A binder for this site has to cover a largely helical surface where greasy side chains lie among aspartates and glutamates. Burying the hydrocarbon is favorable, but any carboxylate that loses its water in the process needs a polar partner. The target is a RelE/ParE family toxin of a type II toxin-antitoxin system from Microbacterium, and the binder is a nanobody. The structures and outcomes here are computed, so every effect on binding is at most an informed estimate, with no measurement behind it.

The target: MTKKWVRTRTTAETELQSAIAYYLDEGAADAALGLVDEFEAALDAIGSHPTIGSPRLEIELGIPGVRVFALRTYPYVIIYFDTPEFVDVRHVLHSSRDIPNRLAD

The starting nanobody: QVQLQESGGGLVQPGGSLRLSCAASGSIIGLKDAGWYRQAPGKQREPVAISLPGYPSTYAEPVKGRFTISRDNAQNKVYLQMNSLKPEDTAVYYCWLRRPGSREMSWGQGTQVTVSS

The two are predicted to dock like this:
């Protein structure tokens, strides 16, 4: 089972940094570190098993290949596309956000 | 075991600058995550800056645009450049780090920064 290359888009990197900054401003640097640890583990899991994320939005919105991976400890989801050549991570969003609207961009 | 030694603290006038240094020694294989906390008199310890390999540095709101964290992985050092200092920046500044493969944070003993007019 070959691990797929995982590419993180600038938008997703910016969104992750905003989440880190949020936890820092809450005085919770341990939560910021935990978020990053869990995010990196999630990317590792997605690279090993690209179909691990939910295809719910592909079904609901008709967007081919889109998958959603929810972090376990933190209220964030990873929005990615499983392409033949690599995994394309497009967003890291708070799970309370209007995800379909963000994808329509 | 990892030992951390902060240096570079002192007394400075408002608007001034200081550069803190944190040297890691002992049984260290390298640096992964590193950062700075501060604790002002009568206040809770608060994070200041985080440096994570492969990510842009992240800063607490009160210090954004004034403080810059940097690192020298070859020498196992972490720095905090503090510009445009204000009296509210007066605190003991602590560095911390995590080694590759460990979730445990190692902490320094702190260095006093005093900003007074």
């Amino acid at each position: 089972m070959t691990k797929k290359w995982v590419r993180t888009r600038t938008t997703a990197e910016t969104e992750l940094q905003s989440a880190i900054a949020y936890y820092l401003d809450e005085g919770a640097a341990d939560a910021a570190l935990g978020l990053v640890d869990e995010f990196e583990a999630a990317l590792d899991a997605i690279g090993s098993h690209p179909t691990i994320g939910s295809p719910r939005l592909e079904i609901e919105l008709g967007i081919p290949g889109v998958r959603v991976f929810a972090l376990r400890t933190y209220p964030y989801v990873i929005i990615y596309f499983d392409t033949p050549e690599f995994v394309d991570v497009r967003h890291v969003l708070h799970s309370s956000r209007d995800i379909p609207n963000r994808l329509a961009d | 075991q990892v030992q951390l030694q902060e240096s570079g603290g002192g007394l400075v006038q408002p608007g001034g600058s200081l550069r803190l240094s944190c040297a890691a020694s002992g049984s260290i294989i390298g640096l992964k995550d590193a950062g700075w906390y501060r604790q002002a008199p009568g206040k809770q310890r608060e994070p200041v800056a985080i440096s994570l390999p492969g990510y842009p540095s992240t800063y607490a709101e009160p210090v954004k645009g004034r403080f810059t964290i940097s690192r020298d992985n070859a020498q196992n050092k972490v720095y905090l450049q503090m510009n445009s200092l204000k009296p509210e920046d007066t605190a003991v500044y602590y560095c911390w780090l995590r080694r590759p493969g460990s979730r445990e944070m190692s902490w320094g003993q702190g260095t006093q920064v005093t900003v007074s007019s």

Numbering runs sequentially along each chain, without antibody conventions. The nanobody's CDR2 and nearby framework cover the target's stretch from L16 to A29, with CDR2 also reaching V36 and E40, while CDR1 and CDR3 meet the target's L33 and D37. Every replacement is in the nanobody and is made on the template, the best design so far, which at first is the starting sequence.

We begin with T58->I in CDR2, where the threonine rests against the target's I20, A21 and L24. Predicted binding goes down relative to the template. The variant has no reliable docking position, so its contacts cannot be read. Isoleucine looks suited to such nonpolar neighbors, but it is larger and has no hydroxyl, and either difference could matter.

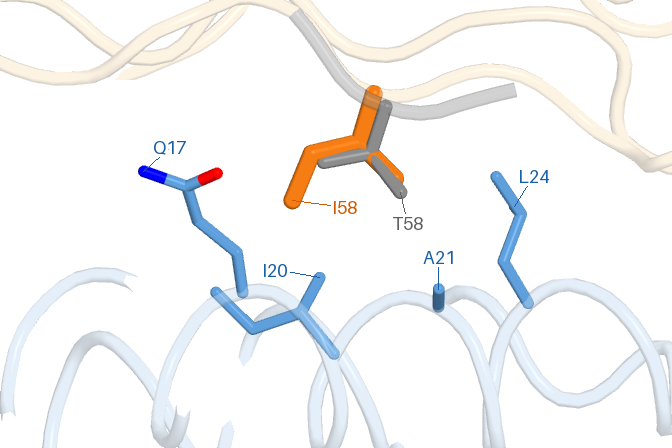
T58->I beside the target's Q17, I20, A21 and L24, with the old side chain gray, the new one orange and target residues blue. These views use one predicted model apiece and draw its polar contacts as dashes; the text follows the consensus of the predictions, so the two can differ.

The next design pairs Y55->D with R98->H. In CDR2, Y55 lies against the target's L16, V36 and E40 and hydrogen-bonds to E40; in CDR3, R98 leans on the target's L33 and forms a salt bridge with D37. Here the replacements lower predicted binding, and the pose becomes uncertain. Aspartate would bring negative charge toward E40, and histidine is short and mostly neutral, so either could be responsible.

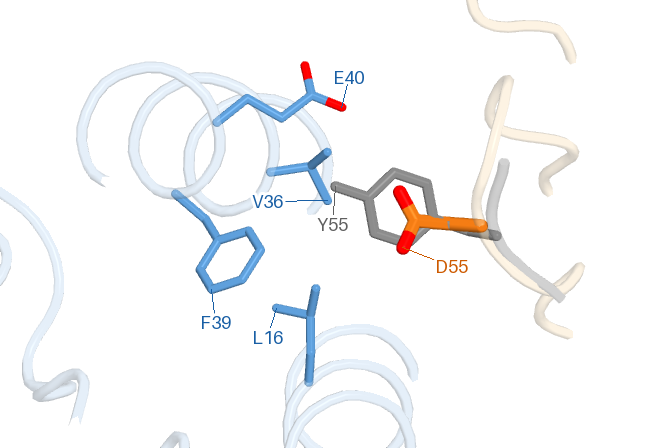
Y55->D, overlaid on the template's pose, with the target's L16, V36, F39 and E40.

P56->Y and T58->M come together in CDR2, at the proline touching the target's Q17 and the threonine over I20, A21 and L24. This variant's modelled affinity decreases, with no dependable placement on the target. Both side chains grow and the loop loses a proline's restraint, so crowding and a change of loop shape are both plausible.

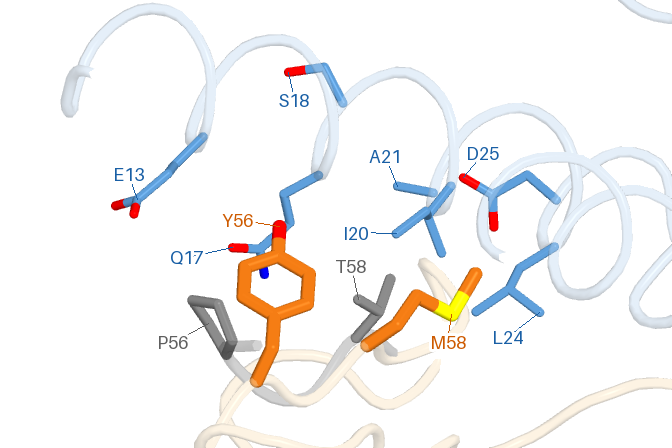
P56->Y and T58->M, overlaid on the template's pose, near the target's Q17, I20, A21 and L24.

K32->Y replaces a CDR1 lysine that forms a salt bridge with the target's D37, and S57->Y replaces a CDR2 serine that only grazes the target's Q17. The affinity expected from this pair trails the template's, and the complex is poorly defined. Lost charge or added bulk might explain it, but the two cannot be separated.

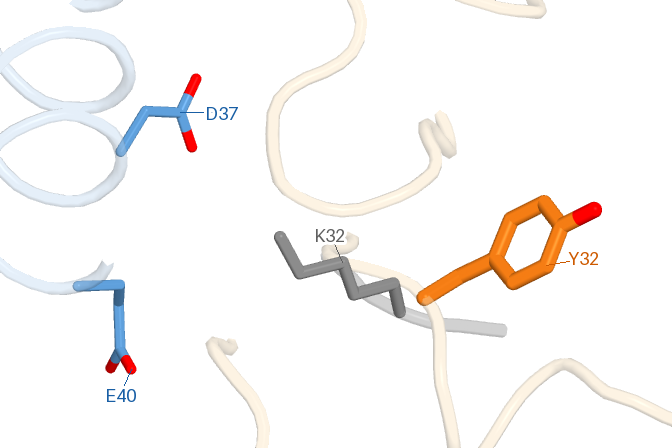
K32->Y with the target's D37 and E40.

M105->R changes a CDR3 methionine in contact with the target's L33. The prediction points to little or no effect on affinity, and methionine stays. The arginine keeps the L33 contact and adds a salt bridge to the target's D30. An exposed ion pair may only just repay the cost of shedding water.

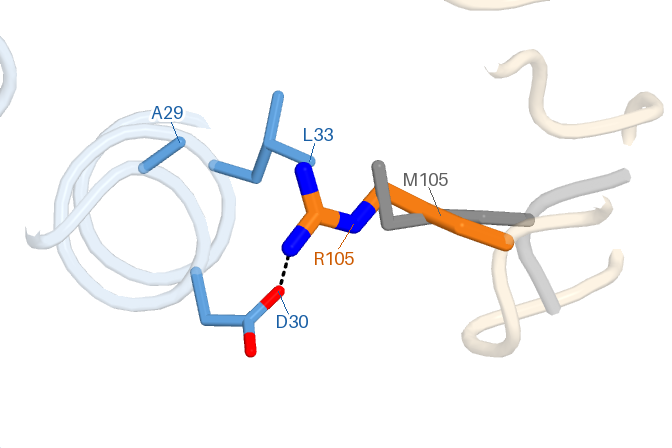
M105->R with the target's A29, D30 and L33.

Next are L52->I, at a CDR2 leucine touching the target's V36, and R98->Y, at the arginine that meets the target's L33 and D37. Computed binding is worse than the template's, and the nanobody cannot be placed with assurance. Tyrosine cannot supply the charge that paired with D37, which makes it the likelier suspect, though it is not tested alone.

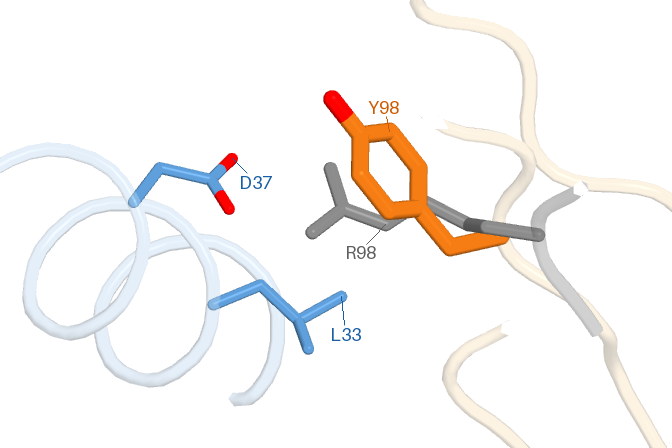
R98->Y, overlaid on the template's pose, with the target's L33 and D37.

I50->L alters the CDR2 isoleucine that sits against the target's L24. Predicted binding goes up, and this design becomes the template. Leucine touches the same L24, so no new partner explains the gain. Moving the branch one carbon away from the backbone may let the same volume settle more comfortably on this nonpolar patch.

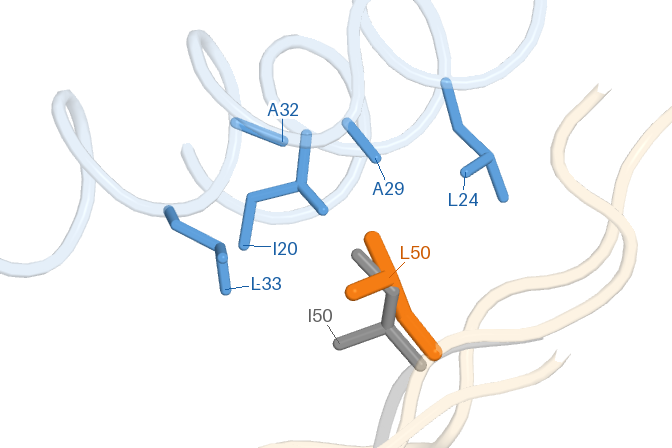
I50->L among the target's I20, L24, A29, A32 and L33.

L50->M now changes that leucine beside the target's L24, while R98->L removes the arginine's charge from the target's L33 and D37. Together they lower predicted binding sharply and leave no trustworthy pose. Leucine at 98 could suit L33 but offers D37 nothing; the more flexible methionine may carry a cost of its own.

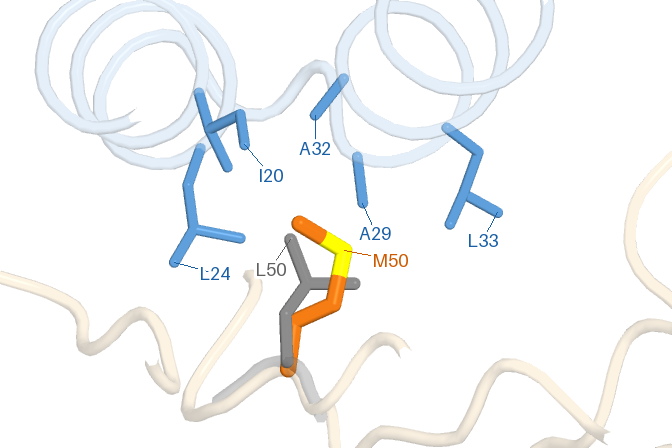
L50->M, overlaid on the template's pose, among the target's I20, L24, A29, A32 and L33.

Y55->V singles out the tyrosine that spans the target's L16, V36 and E40. The variant's modelled affinity falls steeply, and its docking is unresolved. Valine is hydrophobic, but it probably lacks the reach to cover both L16 and V36, and it cannot hydrogen-bond to E40.

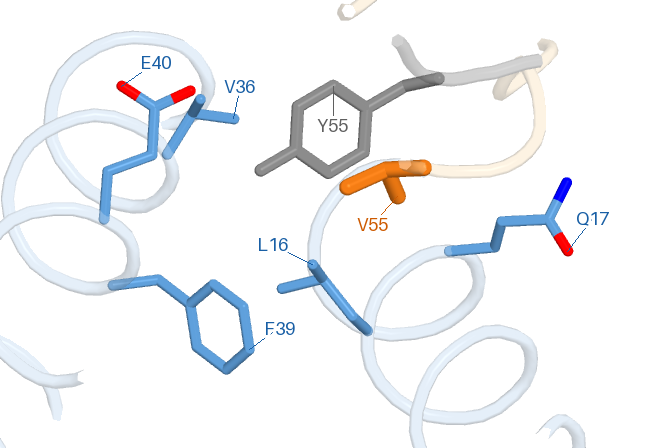
Y55->V with the target's L16, Q17, V36, F39 and E40.

R98->N likewise isolates the arginine lying along the target's L33 and paired with D37. The affinity expected with asparagine is far below the template's, with no settled binding mode. This position evidently matters by itself. Histidine, tyrosine, leucine and asparagine all lack arginine's combination of length and positive charge, which would fit the predicted loss in every design containing one of them here.

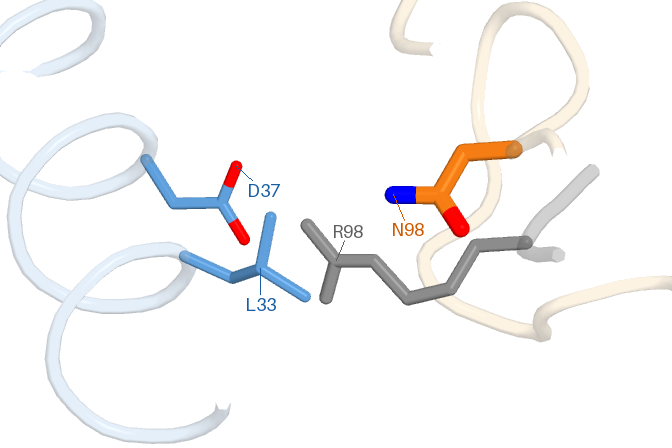
R98->N with the target's L33 and D37.

Y55->N puts a small amide in place of the ring that contacts the target's L16 and V36 and hydrogen-bonds to E40. The prediction signals a large loss of affinity, and the pose is doubtful. Asparagine can donate a hydrogen bond, but is probably too short to make this one. Taken with valine, it suggests that the site wants a large ring and a polar tip together.

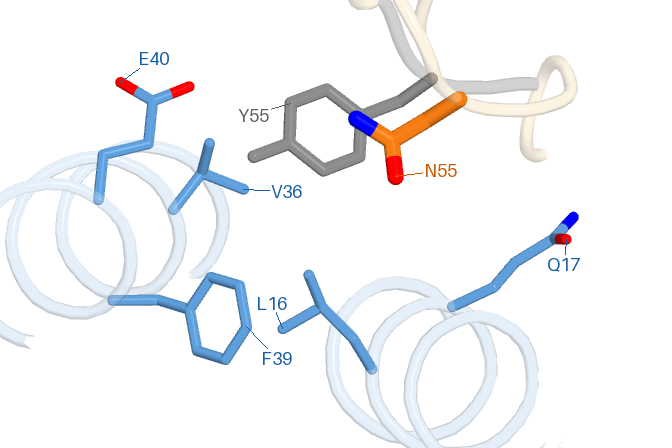
Y55->N with the target's L16, Q17, V36, F39 and E40.

P100->K changes a CDR3 proline that has no persistent contact with the target. Computed binding is better than the template's, and the lysine is carried forward. It forms a salt bridge with the target's E40. Elsewhere, the nanobody's L52 gains contact with the target's L33, while its D33 loses that contact and its K32 gives up the bridge to D37. The new ion pair is the likely benefit, although removing proline may also let the loop resettle.

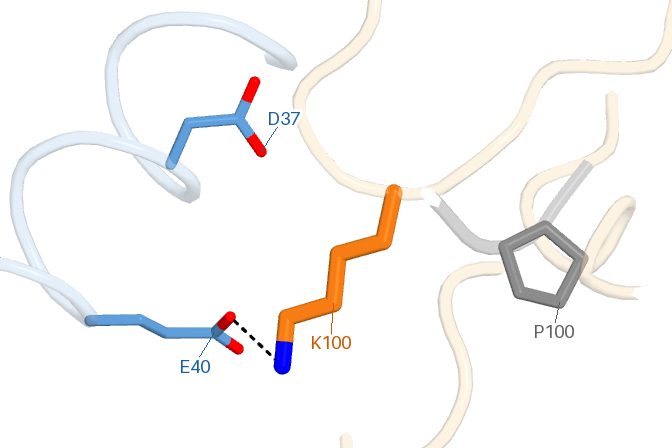
P100->K with the target's D37 and E40, the old binder overlaid on the new pose.

T58->W places the largest side chain where threonine meets the target's I20, A21 and L24. Predicted binding drops far below the template's, and no convincing complex emerges. Isoleucine, methionine and tryptophan are all bigger than threonine and all lack its hydroxyl, so tight space, a need for that polar group, or both could be at work.

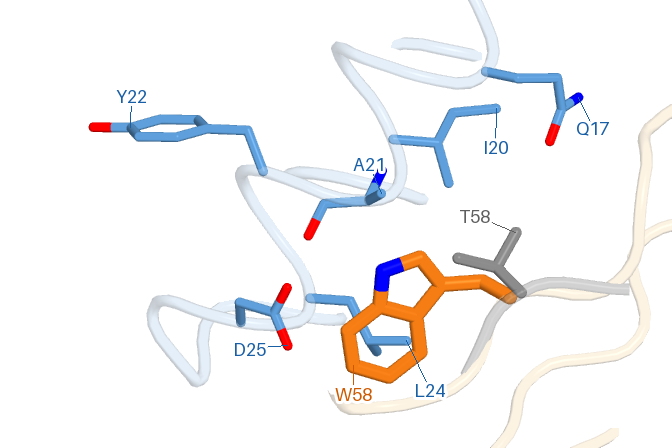
T58->W, overlaid on the template's pose, near the target's Q17, I20, A21 and L24.

L52->I is now combined with W96->F. The leucine touches the target's L33 and V36, and the CDR3 tryptophan also touches L33. Here the replacements raise predicted binding, and both enter the template. Each new side chain keeps its predecessor's partners, and the nanobody's D33 regains contact with the target's L33. A smaller ring and a shifted branch may fit more closely around that leucine, but neither can take the credit alone. The result does suggest that R98->Y was the trouble in the earlier pairing with L52->I.

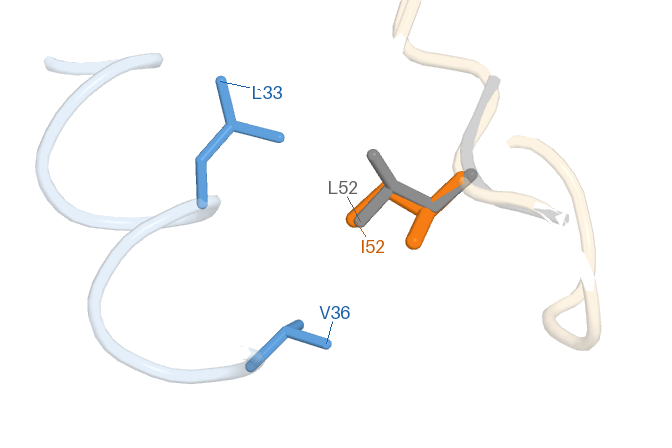
L52->I with the target's L33 and V36.

L50->P and Y59->R change two CDR2 residues near the target's L24, the leucine pressing against it and the tyrosine just brushing it. The variant's modelled affinity decreases greatly, and its position on the target is uncertain. Proline could distort the strand, and arginine would put charge near a greasy patch; either may contribute.

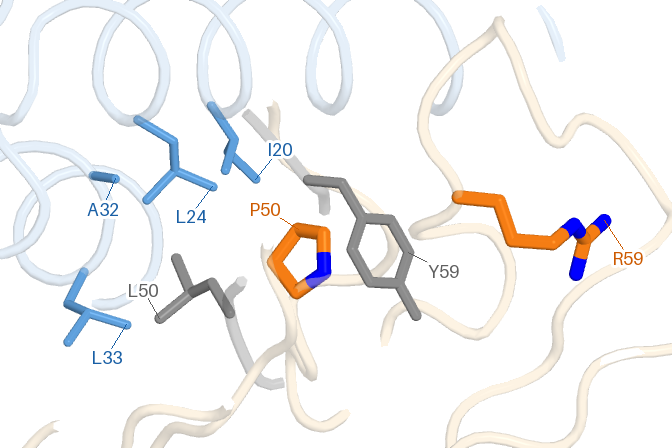
L50->P among the target's I20, L24, A32 and L33.

D33->N neutralizes a CDR1 aspartate that touches the target's L33 and lies near the like charge of D37, while L50->I restores the original residue against the target's L24. The expected affinity about equals the template's, so neither is kept. Both residues retain their nonpolar contacts, and the close approach of negative charges is gone. The two effects could be cancelling, or both could be small.

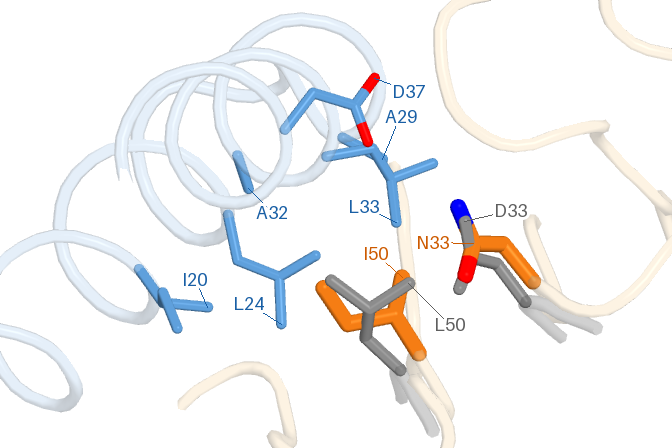
D33->N and L50->I near the target's I20, L24, L33 and D37.

D33->N on its own changes the same aspartate beside the target's L33 and D37, leaving L50 in place. The prediction indicates essentially unchanged affinity, and the template stands. Asparagine still touches L33, so the repulsion it removes was probably mild. This also argues against cancellation in the previous design: leucine's earlier advantage over isoleucine at 50 seems to have faded in this background.

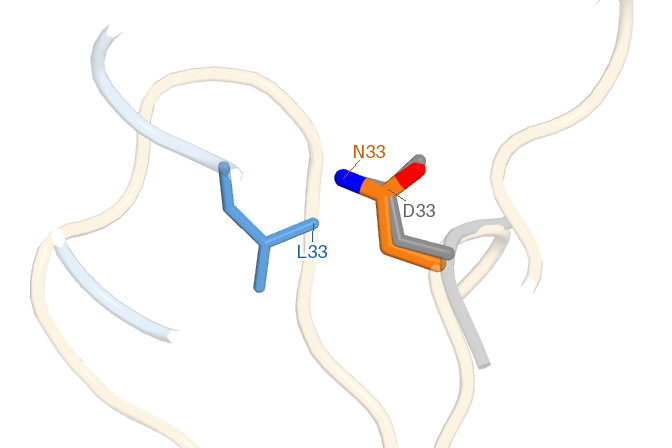
D33->N with the target's L33.

The best design overall carries I50->L, L52->I, W96->F and P100->K. It is predicted to bind far better than the starting nanobody, and its modelled interface is well defined. In it, the nanobody's T58 also hydrogen-bonds to the target's Q17, the backbone of its G101 hydrogen-bonds to D37, and its M105 lies against D30.

Its sequence: QVQLQESGGGLVQPGGSLRLSCAASGSIIGLKDAGWYRQAPGKQREPVALSIPGYPSTYAEPVKGRFTISRDNAQNKVYLQMNSLKPEDTAVYYCFLRRKGSREMSWGQGTQVTVSS

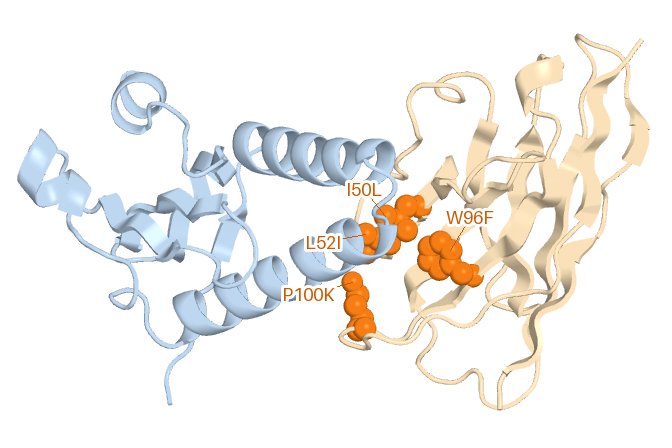
The whole final complex, with the target pale blue, the nanobody pale orange and the side chains that differ from the start as orange spheres.

On this target, the predictions favor closely fitted hydrophobic side chains along the helical face, with long cations reaching its acids. The clearest requirements are the nanobody's tyrosine at 55, covering the target's L16 and V36 while bonding to E40, and its arginine at 98, lying along L33 to reach D37. Position 58 favors small, hydroxyl-bearing threonine, and lysine at 100 gives E40 a useful countercharge. The target's L24 suits leucine at 50, with isoleucine comparable in the final setting, while its L33 and V36 suit the pairing of isoleucine at 52 with phenylalanine at 96.

The predictions argue against shrinking 55, removing the charge at 98 or enlarging 58, and, less directly, against proline at 50. Nor does every electrostatic improvement pay: bridging to the target's D30 from 105 and neutralizing the nanobody's D33 each leave computed binding about where it was.